# Shaping a minibinder for a LysR substrate-binding domain

A tryptophan on one of the target's helices offers a broad aromatic surface to nonpolar side chains. It belongs to a LysR substrate-binding domain-containing protein from Eikenella corrodens, here paired with a 70-residue minibinder. All structures are computer models, and every effect on binding is predicted from them rather than measured.

Target sequence: MSIFFRQTAQAMIAQHIDCFPLLKLEQMIDWFGNRLDEGMVARKLLNGTQEGLYASQSYAAQHGTPKTPKDLPAHKLIGYRFISSNKIEPLVIVQNGQETAVEMDTPLICNDPEILLDATRQGLGIGRAFTHNMQQQPDRTDFVPVLQKYWRQYPPLYLYYLQHSQRTKKVQAVIEFLLEKTAQYR

Starting binder: MELPPDVRERLERLIDEIVKFFQGPELEEPFPADPDAEDYDLDEVDYIIIPVRNPRTGEVVTVIIIIVDD

A model of the two together, with the target as the first chain:
Amino acid sequence: MSIFFRQTAQAMIAQHIDCFPLLKLEQMIDWFGNRLDEGMVARKLLNGTQEGLYASQSYAAQHGTPKTPKDLPAHKLIGYRFISSNKIEPLVIVQNGQETAVEMDTPLICNDPEILLDATRQGLGIGRAFTHNMQQQPDRTDFVPVLQKYWRQYPPLYLYYLQHSQRTKKVQAVIEFLLEKTAQYR
Amino acid sequence: MELPPDVRERLERLIDEIVKFFQGPELEEPFPADPDAEDYDLDEVDYIIIPVRNPRTGEVVTVIIIIVDD
Repeated sequence: MSIFFRQTAQAMIAQHIDCFPLLKLEQMIDWFGNRLDEGMVARKLLNGTQEGLYASQSYAAQHGTPKTPKDLPAHKLIGYRFISSNKIEPLVIVQNGQETAVEMDTPLICNDPEILLDATRQGLGIGRAFTHNMQQQPDRTDFVPVLQKYWRQYPPLYLYYLQHSQRTKKVQAVIEFLLEKTAQYR
Repeated sequence: MELPPDVRERLERLIDEIVKFFQGPELEEPFPADPDAEDYDLDEVDYIIIPVRNPRTGEVVTVIIIIVDD
């Protein structure tokens, strides 16, 4: 039994799919939509998450917490710098299904999620954390969620296969292995 | 059915890379290519497809295709 992985290269995908010889990534997405109607099964591999906004109890006692997004510019944000791009992560919130960037004072900028969370814990500003990371913190209940109804949502990751392919023992074994090894992330 | 040890190791590495990209702070890093990838006719093989999305934009940034052959 041989297992091969394929990342998207438009030319490589086009060669593997005779029906779509010149597919772009967007056309591959449309191809998935049509295949789902033809009996493709979706299984959740990883849960979605949220990027939460948090403050310490001490920060909240001293500064209050924002009640609406318009209150955010009066507060301090612990900034995050992406190592790979060297860019500062913009603060983005969701209102009525629309993402909006918000400008804030960033007196401290980190490139490590654990240092950022510690700065938040010490009351140096409002900090961002993925909710799956916050749930792992022993002191998670000491953090005050900020503007929770405006948090960005990140959808689940799914795997897909044709319904009839699951009758093959090899395919079933691969699916079950993938789902078992990722169970902790659901 | 038990997967061969080499297949299990490859799948574990793939899972680690998927989790690293999907749940990590560096969401702008490209997903690594498989240098051993071969061309396949998807009408001729069994497969599993994992469209990997940028979690911040929702856009599909790569498609992982696991080919299960004889």

Each candidate makes its substitutions in the best design so far and is compared with it.

## p.Ile15Lys + p.Glu38Gly

The binder's helical Ile15 rests against target Leu178, Lys181 and Thr182, while its loop residue Glu38 grazes target Phe4 and Arg6. What do lysine and glycine do here?

Result: The candidate is a far poorer predicted binder and is dropped. No reliable bound arrangement emerges. A positive charge beside target Leu178 and Lys181 may be costly, though glycine could contribute.

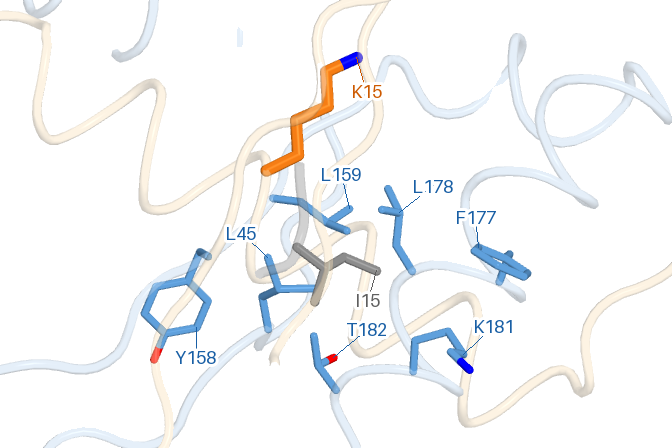
p.Ile15Lys is overlaid on the earlier pose near target Leu178, Lys181 and Thr182, with the old side chain gray, the new one orange and target residues blue. Each close-up shows one of several predicted models, with close polar atoms joined by dashes; the discussion ignores those that don't recur across predictions.

## p.Phe22Asn + p.Glu28Tyr

Phe22, in the binder's helix, touches target Leu46 and Leu157, and loop residue Glu28 hydrogen-bonds to target Ser85. How do asparagine and tyrosine compare?

Result: Predicted binding is about unchanged, so neither is kept. The binder shifts, leaving Asn22 brushing target Phe130 and Tyr28 brushing target Gln7. New packing on target Met40 may offset the losses.

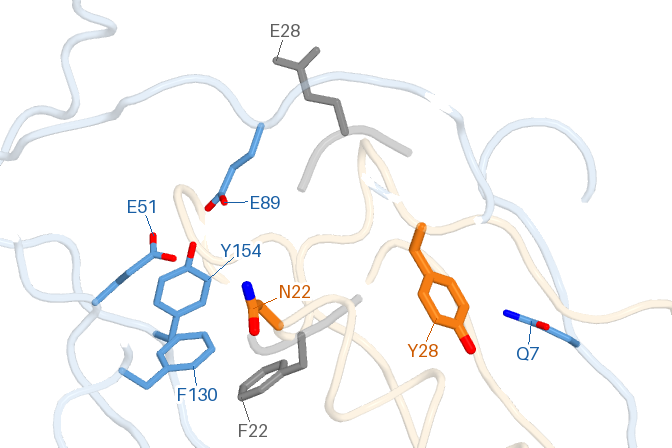
p.Phe22Asn + p.Glu28Tyr is shown with target Gln7 and Phe130, the old binder overlaid on the new pose.

## p.Gln23Phe + p.Val63Tyr

The binder's helical Gln23 lies against target His132, and Val63, in its second strand, against target Met28. Is there room for aromatic rings?

Result: This is a better predicted binder, and both substitutions carry forward. In a shifted pose, Phe23 contacts target Leu46, Thr49, His132 and Tyr185, and its backbone hydrogen-bonds to Asn133. Tyr63 spreads across target Leu25, Met28, Ile29 and Phe32. Both rings plausibly bury more nonpolar surface.

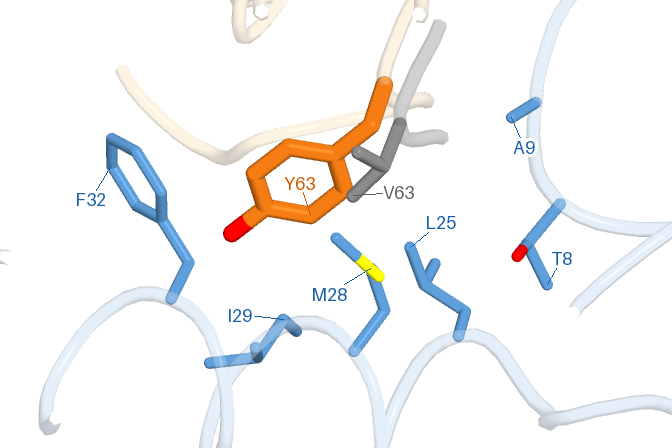
p.Val63Tyr is shown with target Leu25, Met28, Ile29 and Phe32.

## p.Arg8His + p.Phe22Glu

In the binder's helix, Arg8 leans on target Phe177, and Phe22 on target Leu46 and Leu157. What follows from histidine and glutamate?

Result: The pair is expected to hurt greatly and is discarded. The complex cannot be modelled with confidence. Since asparagine is tolerated at 22, a charge beside the leucines is a likelier problem than losing the ring, but His8 may also matter.

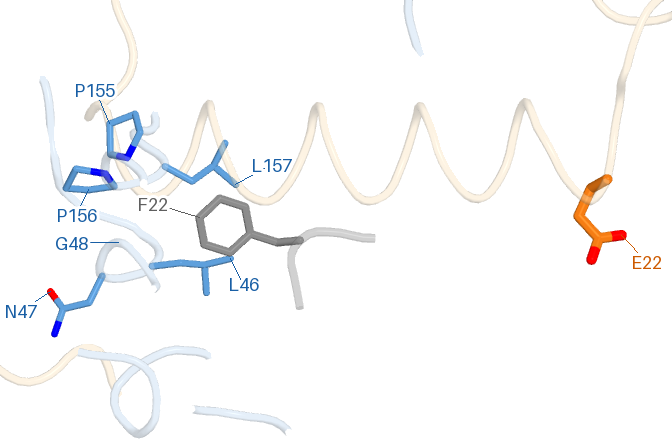
p.Phe22Glu is overlaid on the earlier pose near target Leu46 and Leu157.

## p.Phe22His + p.Pro25Tyr

Binder Phe22 still meets target Leu46 and Leu157, and Pro25, in the following loop, touches target Pro113. How do polar rings fare?

Result: Together they are expected to help, and both join the best design so far. His22 stays on target Leu46 and hydrogen-bonds to the Asn47 backbone. Tyr25 contacts target Pro113, Glu114 and Asn133, hydrogen-bonding to Glu114. Rings that both pack and hydrogen-bond seem suited to these partly polar surfaces.

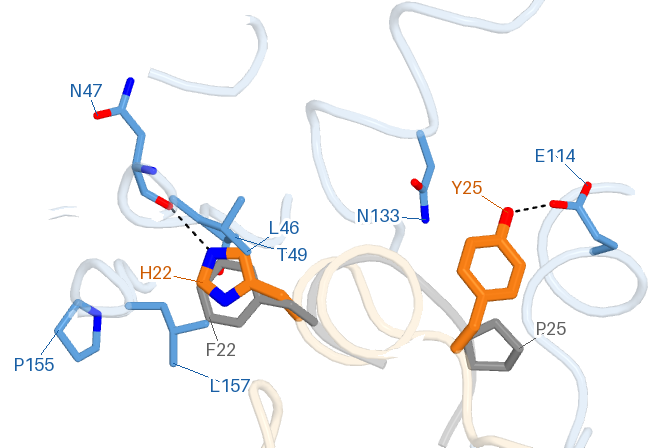
p.Phe22His + p.Pro25Tyr is shown with target Leu46, Asn47, Glu114 and Asn133.

## p.Ala37Asp + p.Arg56Phe

Both sit in binder loops. Ala37 touches target Arg6, while Arg56 forms salt bridges with target Glu51 and Glu89 and lies against Tyr80, Phe82 and Phe130. What does rearranging the charges do?

Result: A better predicted binder emerges and becomes the best design so far. Phe56 nestles among target Glu51, Phe82, Glu89 and Phe130, with backbone hydrogen bonds to Arg152 and Tyr154. Asp37 has no lasting contact, but neighboring Asp36 now pairs with target Arg6. Aromatic packing may outweigh the lost salt bridges.

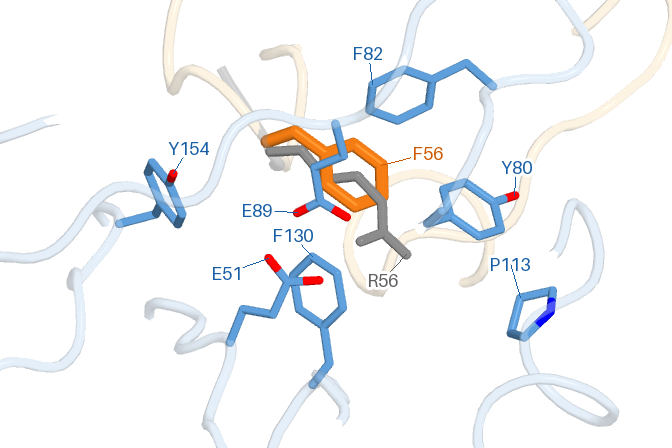
p.Arg56Phe is shown with target Glu51, Phe82, Glu89 and Phe130.

## p.Leu3Ile + p.Ile66Leu

Leu3, near the binder's start, touches target Met1, Ala173, Val174 and Phe177. Its strand residue Ile66 meets target Ile3 and Phe5. Does swapping isomers matter?

Result: The swaps are expected to hurt and are not kept. Ile3 retains the old partners, but the binder shifts and Leu66 now faces target Phe4 and Arg6. Altered branching may disturb the strand's alignment.

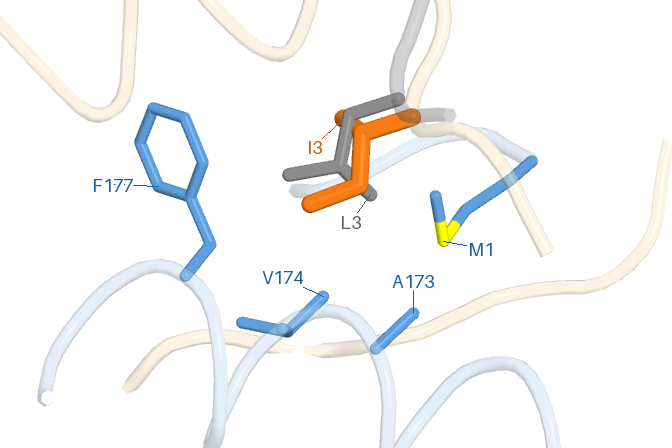
p.Leu3Ile is shown with target Met1, Ala173, Val174 and Phe177.

## p.Ile18Val + p.Phe56Met

The binder's helical Ile18 touches target Leu157, and its Phe56 sits among target Glu51, Phe82, Glu89 and Phe130. Can other nonpolar side chains stand in?

Result: This much poorer predicted binder is set aside. Val18 hardly reaches target Leu46 or Leu157. Met56 keeps the aromatic neighbors but loses target Glu51 and the backbone bond to Tyr154. Either replacement may fill its space less well.

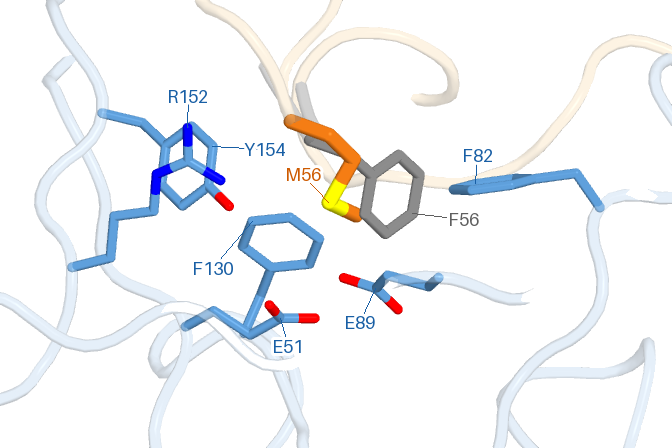
p.Phe56Met is shown with target Glu51, Phe82, Glu89 and Phe130.

## p.Glu29Lys + p.Asp43Asn

In the binder's long loop, Glu29 has no persistent partner, and Asp43 forms a salt bridge with target Arg35. Do their negative charges matter?

Result: The pair is expected to make little difference and is not adopted. Lys29 also lacks a partner, while Asn43 hydrogen-bonds to target Arg35, apparently an adequate replacement.

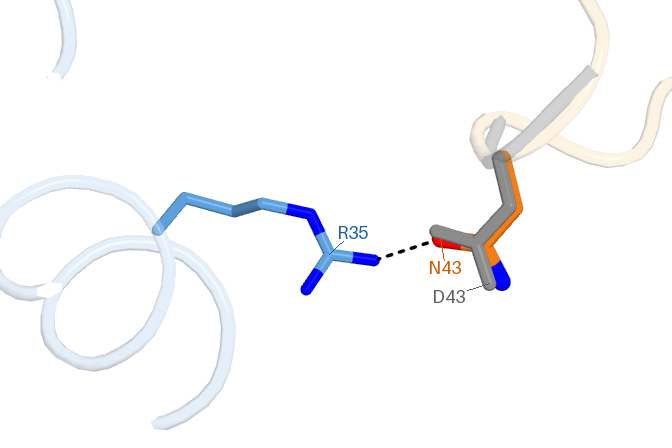
p.Asp43Asn is shown with target Arg35.

## p.Tyr25Ser + p.Ile65Gln

Binder Tyr25 now rests on target Asn133. Strand residue Ile65 lies against target Arg6 and shares backbone hydrogen bonding with it. What happens with serine and glutamine?

Result: The candidate is rejected as a far poorer predicted binder. Ser25 has no stable contact, and binder Phe23 loses its bond to target Asn133. Gln65 preserves the old contacts, which points, without proof, to the missing ring.

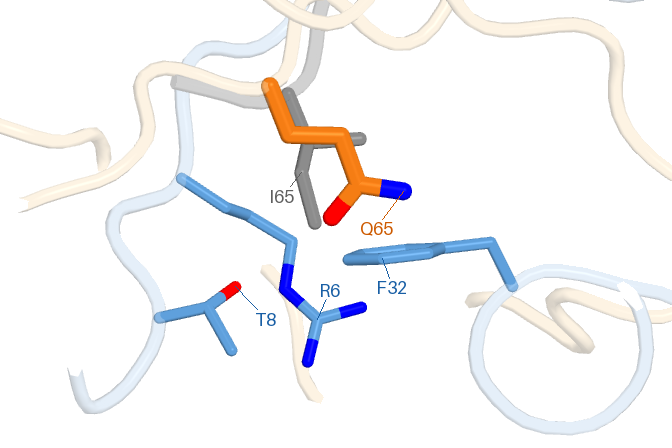
p.Ile65Gln is shown with target Arg6, Thr8 and Phe32, the old binder overlaid on the new pose.

## p.Glu38Asp + p.Asp43Glu

The backbone of binder Glu38 hydrogen-bonds to target Arg6, and binder Asp43 pairs with target Arg35. Does the length of these loop acids count?

Result: Predicted binding stays about level, and neither is retained. Asp38 only skims target Arg6, while Glu43 keeps the salt bridge. The flexible arginine probably accommodates either length.

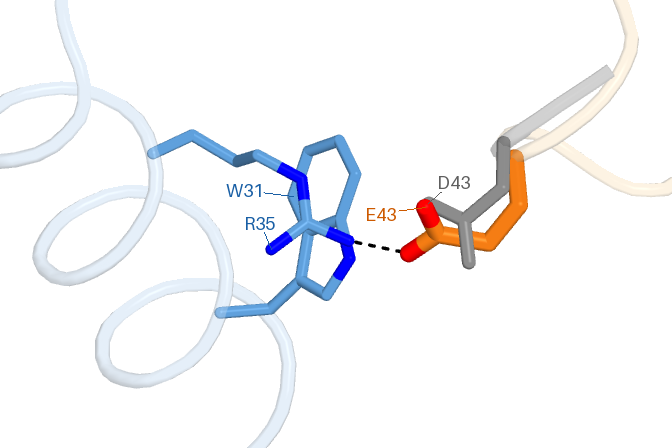
p.Asp43Glu is shown with target Trp31 and Arg35.

## p.Ile15Tyr + p.Pro51Arg

Binder Ile15 fits against target Phe177, Leu178, Lys181 and Thr182. Pro51, in the binder's first strand, touches target Phe32 and Tyr160. How do larger side chains fare?

Result: They are expected to hurt badly and are dropped. The pose moves, with Tyr15 on target Lys181 and Tyr185, and Arg51 on target Met28. Both leave their nonpolar patches, perhaps through crowding.

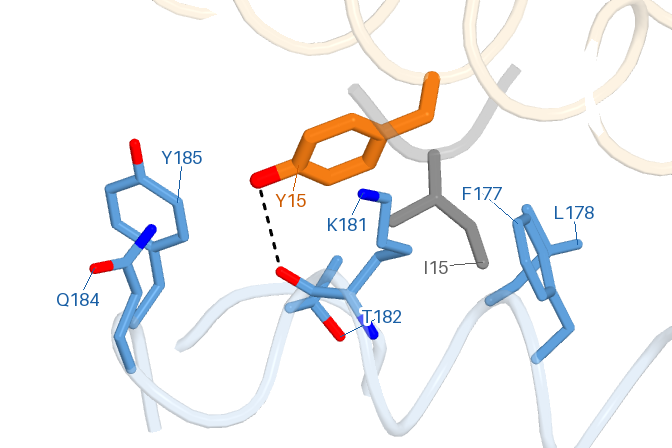
p.Ile15Tyr is shown with target Leu178, Lys181 and Tyr185.

## p.Tyr25Trp + p.Ile67Thr

Binder Tyr25 touches target Asn133, and strand residue Ile67 pairs its backbone with target Phe4. What do a bigger ring and a hydroxyl bring?

Result: They give a much poorer predicted binder, which is discarded. Thr67 keeps the pairing and hydrogen-bonds to target Arg6, but the binder shifts and Trp25 merely grazes target Ala11 and Tyr154. Tryptophan may be too bulky here.

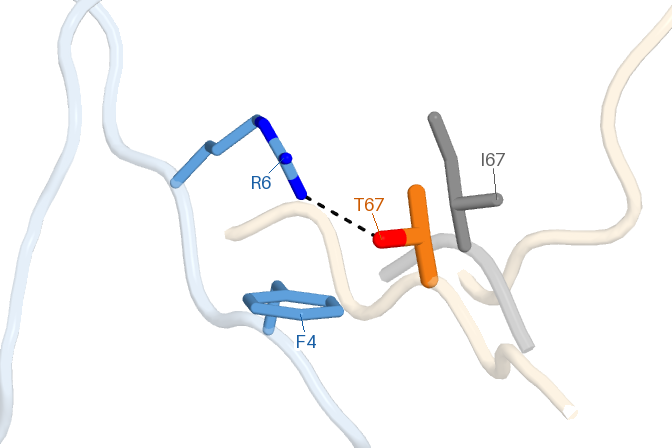
p.Ile67Thr is shown with target Phe4 and Arg6, the old binder overlaid on the new pose.

## p.Val19Thr + p.Pro55Ala

The binder's helical Val19 contacts target Leu46 and Tyr185, and its loop residue Pro55 contacts target Phe130. What do these modest changes do?

Result: They are expected to hurt and are left behind. Thr19 keeps its neighbors and adds a backbone bond to target His132, while Ala55 moves to target Gln153 and Pro155. The shifted pose separates binder His22 from target Leu46 and Asn47, possibly explaining the decline.

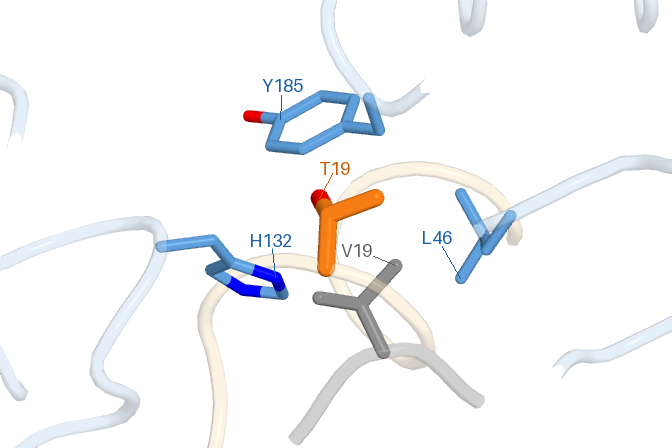
p.Val19Thr is shown with target Leu46, His132 and Tyr185, the old binder overlaid on the new pose.

## p.Asp43Pro + p.Ile67Leu

Binder Asp43 pairs with target Arg35, and the backbone of binder Ile67 with target Phe4. How do proline and leucine compare?

Result: The candidate is a poorer predicted binder and goes no further. Leu67 keeps the pairing and touches target Arg6. Pro43 has no steady partner, and binder Asp46 loses its bonds to target Ser165 and Thr168. Proline may distort the loop.

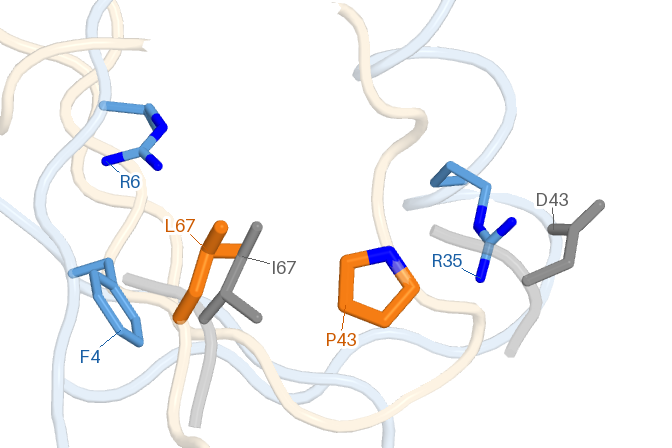
p.Asp43Pro + p.Ile67Leu is shown with target Phe4, Arg6 and Arg35.

## p.Glu26Met + p.Ile67Phe

Binder loop residue Glu26 hydrogen-bonds to target Tyr80, Ser84 and the backbones of Ile83 and Ser84. Binder Ile67 pairs with target Phe4. What does greater hydrophobicity do?

Result: It is expected to hurt severely here, so neither is kept. In a shifted pose, Phe67 stays paired and packs against target Phe4 and Arg6, but Met26 loses contact. Methionine probably cannot replace the carboxylate's hydrogen bonds.

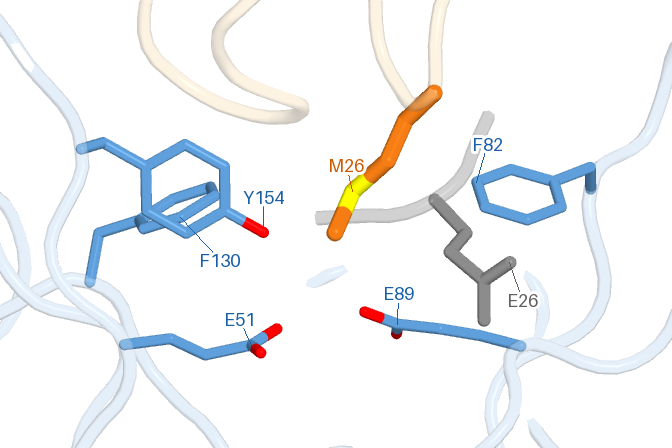
p.Glu26Met is shown with target Phe82, Glu89 and Phe130, the old binder overlaid on the new pose.

## p.Ile15Ser + p.Tyr47Met

Binder Ile15 covers the patch around target Leu178, and strand residue Tyr47 meets target Trp31, Met40 and Leu162. Do slimmer side chains suffice?

Result: This poorer predicted binder is not carried forward. Ser15 scarcely reaches the patch, and Met47 touches target Met28 instead. Lost nonpolar packing at either site could be responsible.

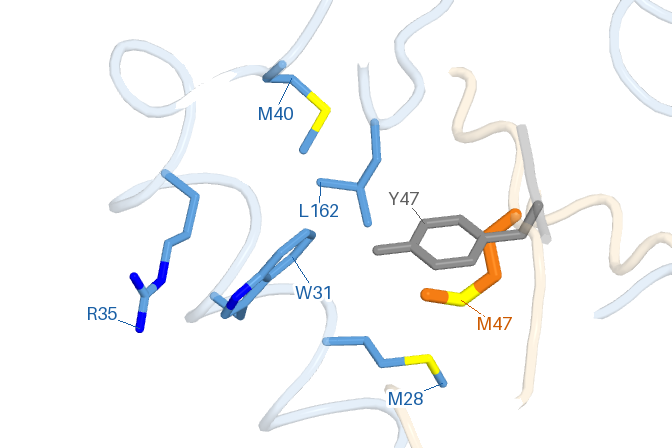
p.Tyr47Met is shown with target Met28, Trp31, Met40 and Leu162.

## What this target wants from a binder

The best design overall carries p.Phe22His + p.Gln23Phe + p.Pro25Tyr + p.Ala37Asp + p.Arg56Phe + p.Val63Tyr. It is a far better predicted binder than the start, with a confidently modelled interface.

Final binder: MELPPDVRERLERLIDEIVKFHFGYELEEPFPADPDDEDYDLDEVDYIIIPVRNPFTGEVVTYIIIIVDD

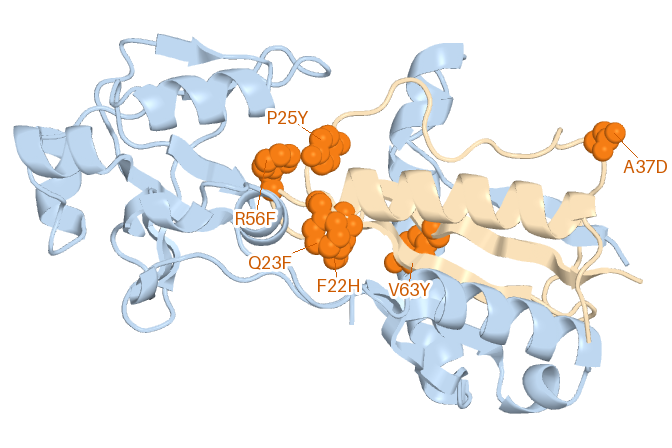
The final complex shows the target in pale blue, the binder in pale orange and side chains that differ from the start as orange spheres.

Substitutions come in pairs, so individual roles remain inferences. The predictions favor a nonpolar core, with binder Ile15 against target Leu178, Ile18 against Leu157, Tyr47 against Trp31 and Pro51 against Phe32. The binder's second strand pairs with the target's N-terminal strand and seems best left with its isoleucines.

Around that core, the predictions favor rings: binder His22 by target Leu46 and Asn47, Phe23 by His132 and Tyr185, Tyr25 by Asn133, Phe56 by Phe82 and Phe130, and Tyr63 across Leu25, Met28, Ile29 and Phe32. Binder position 26 appears to need a hydrogen-bond acceptor for the target's Ser84 loop, while position 43 accepts aspartate, glutamate or asparagine opposite target Arg35.

The predictions argue against charge at binder positions 15 and 22, much larger or smaller side chains at 15 and 25, methionine at 26, 47 or 56, and proline at 43.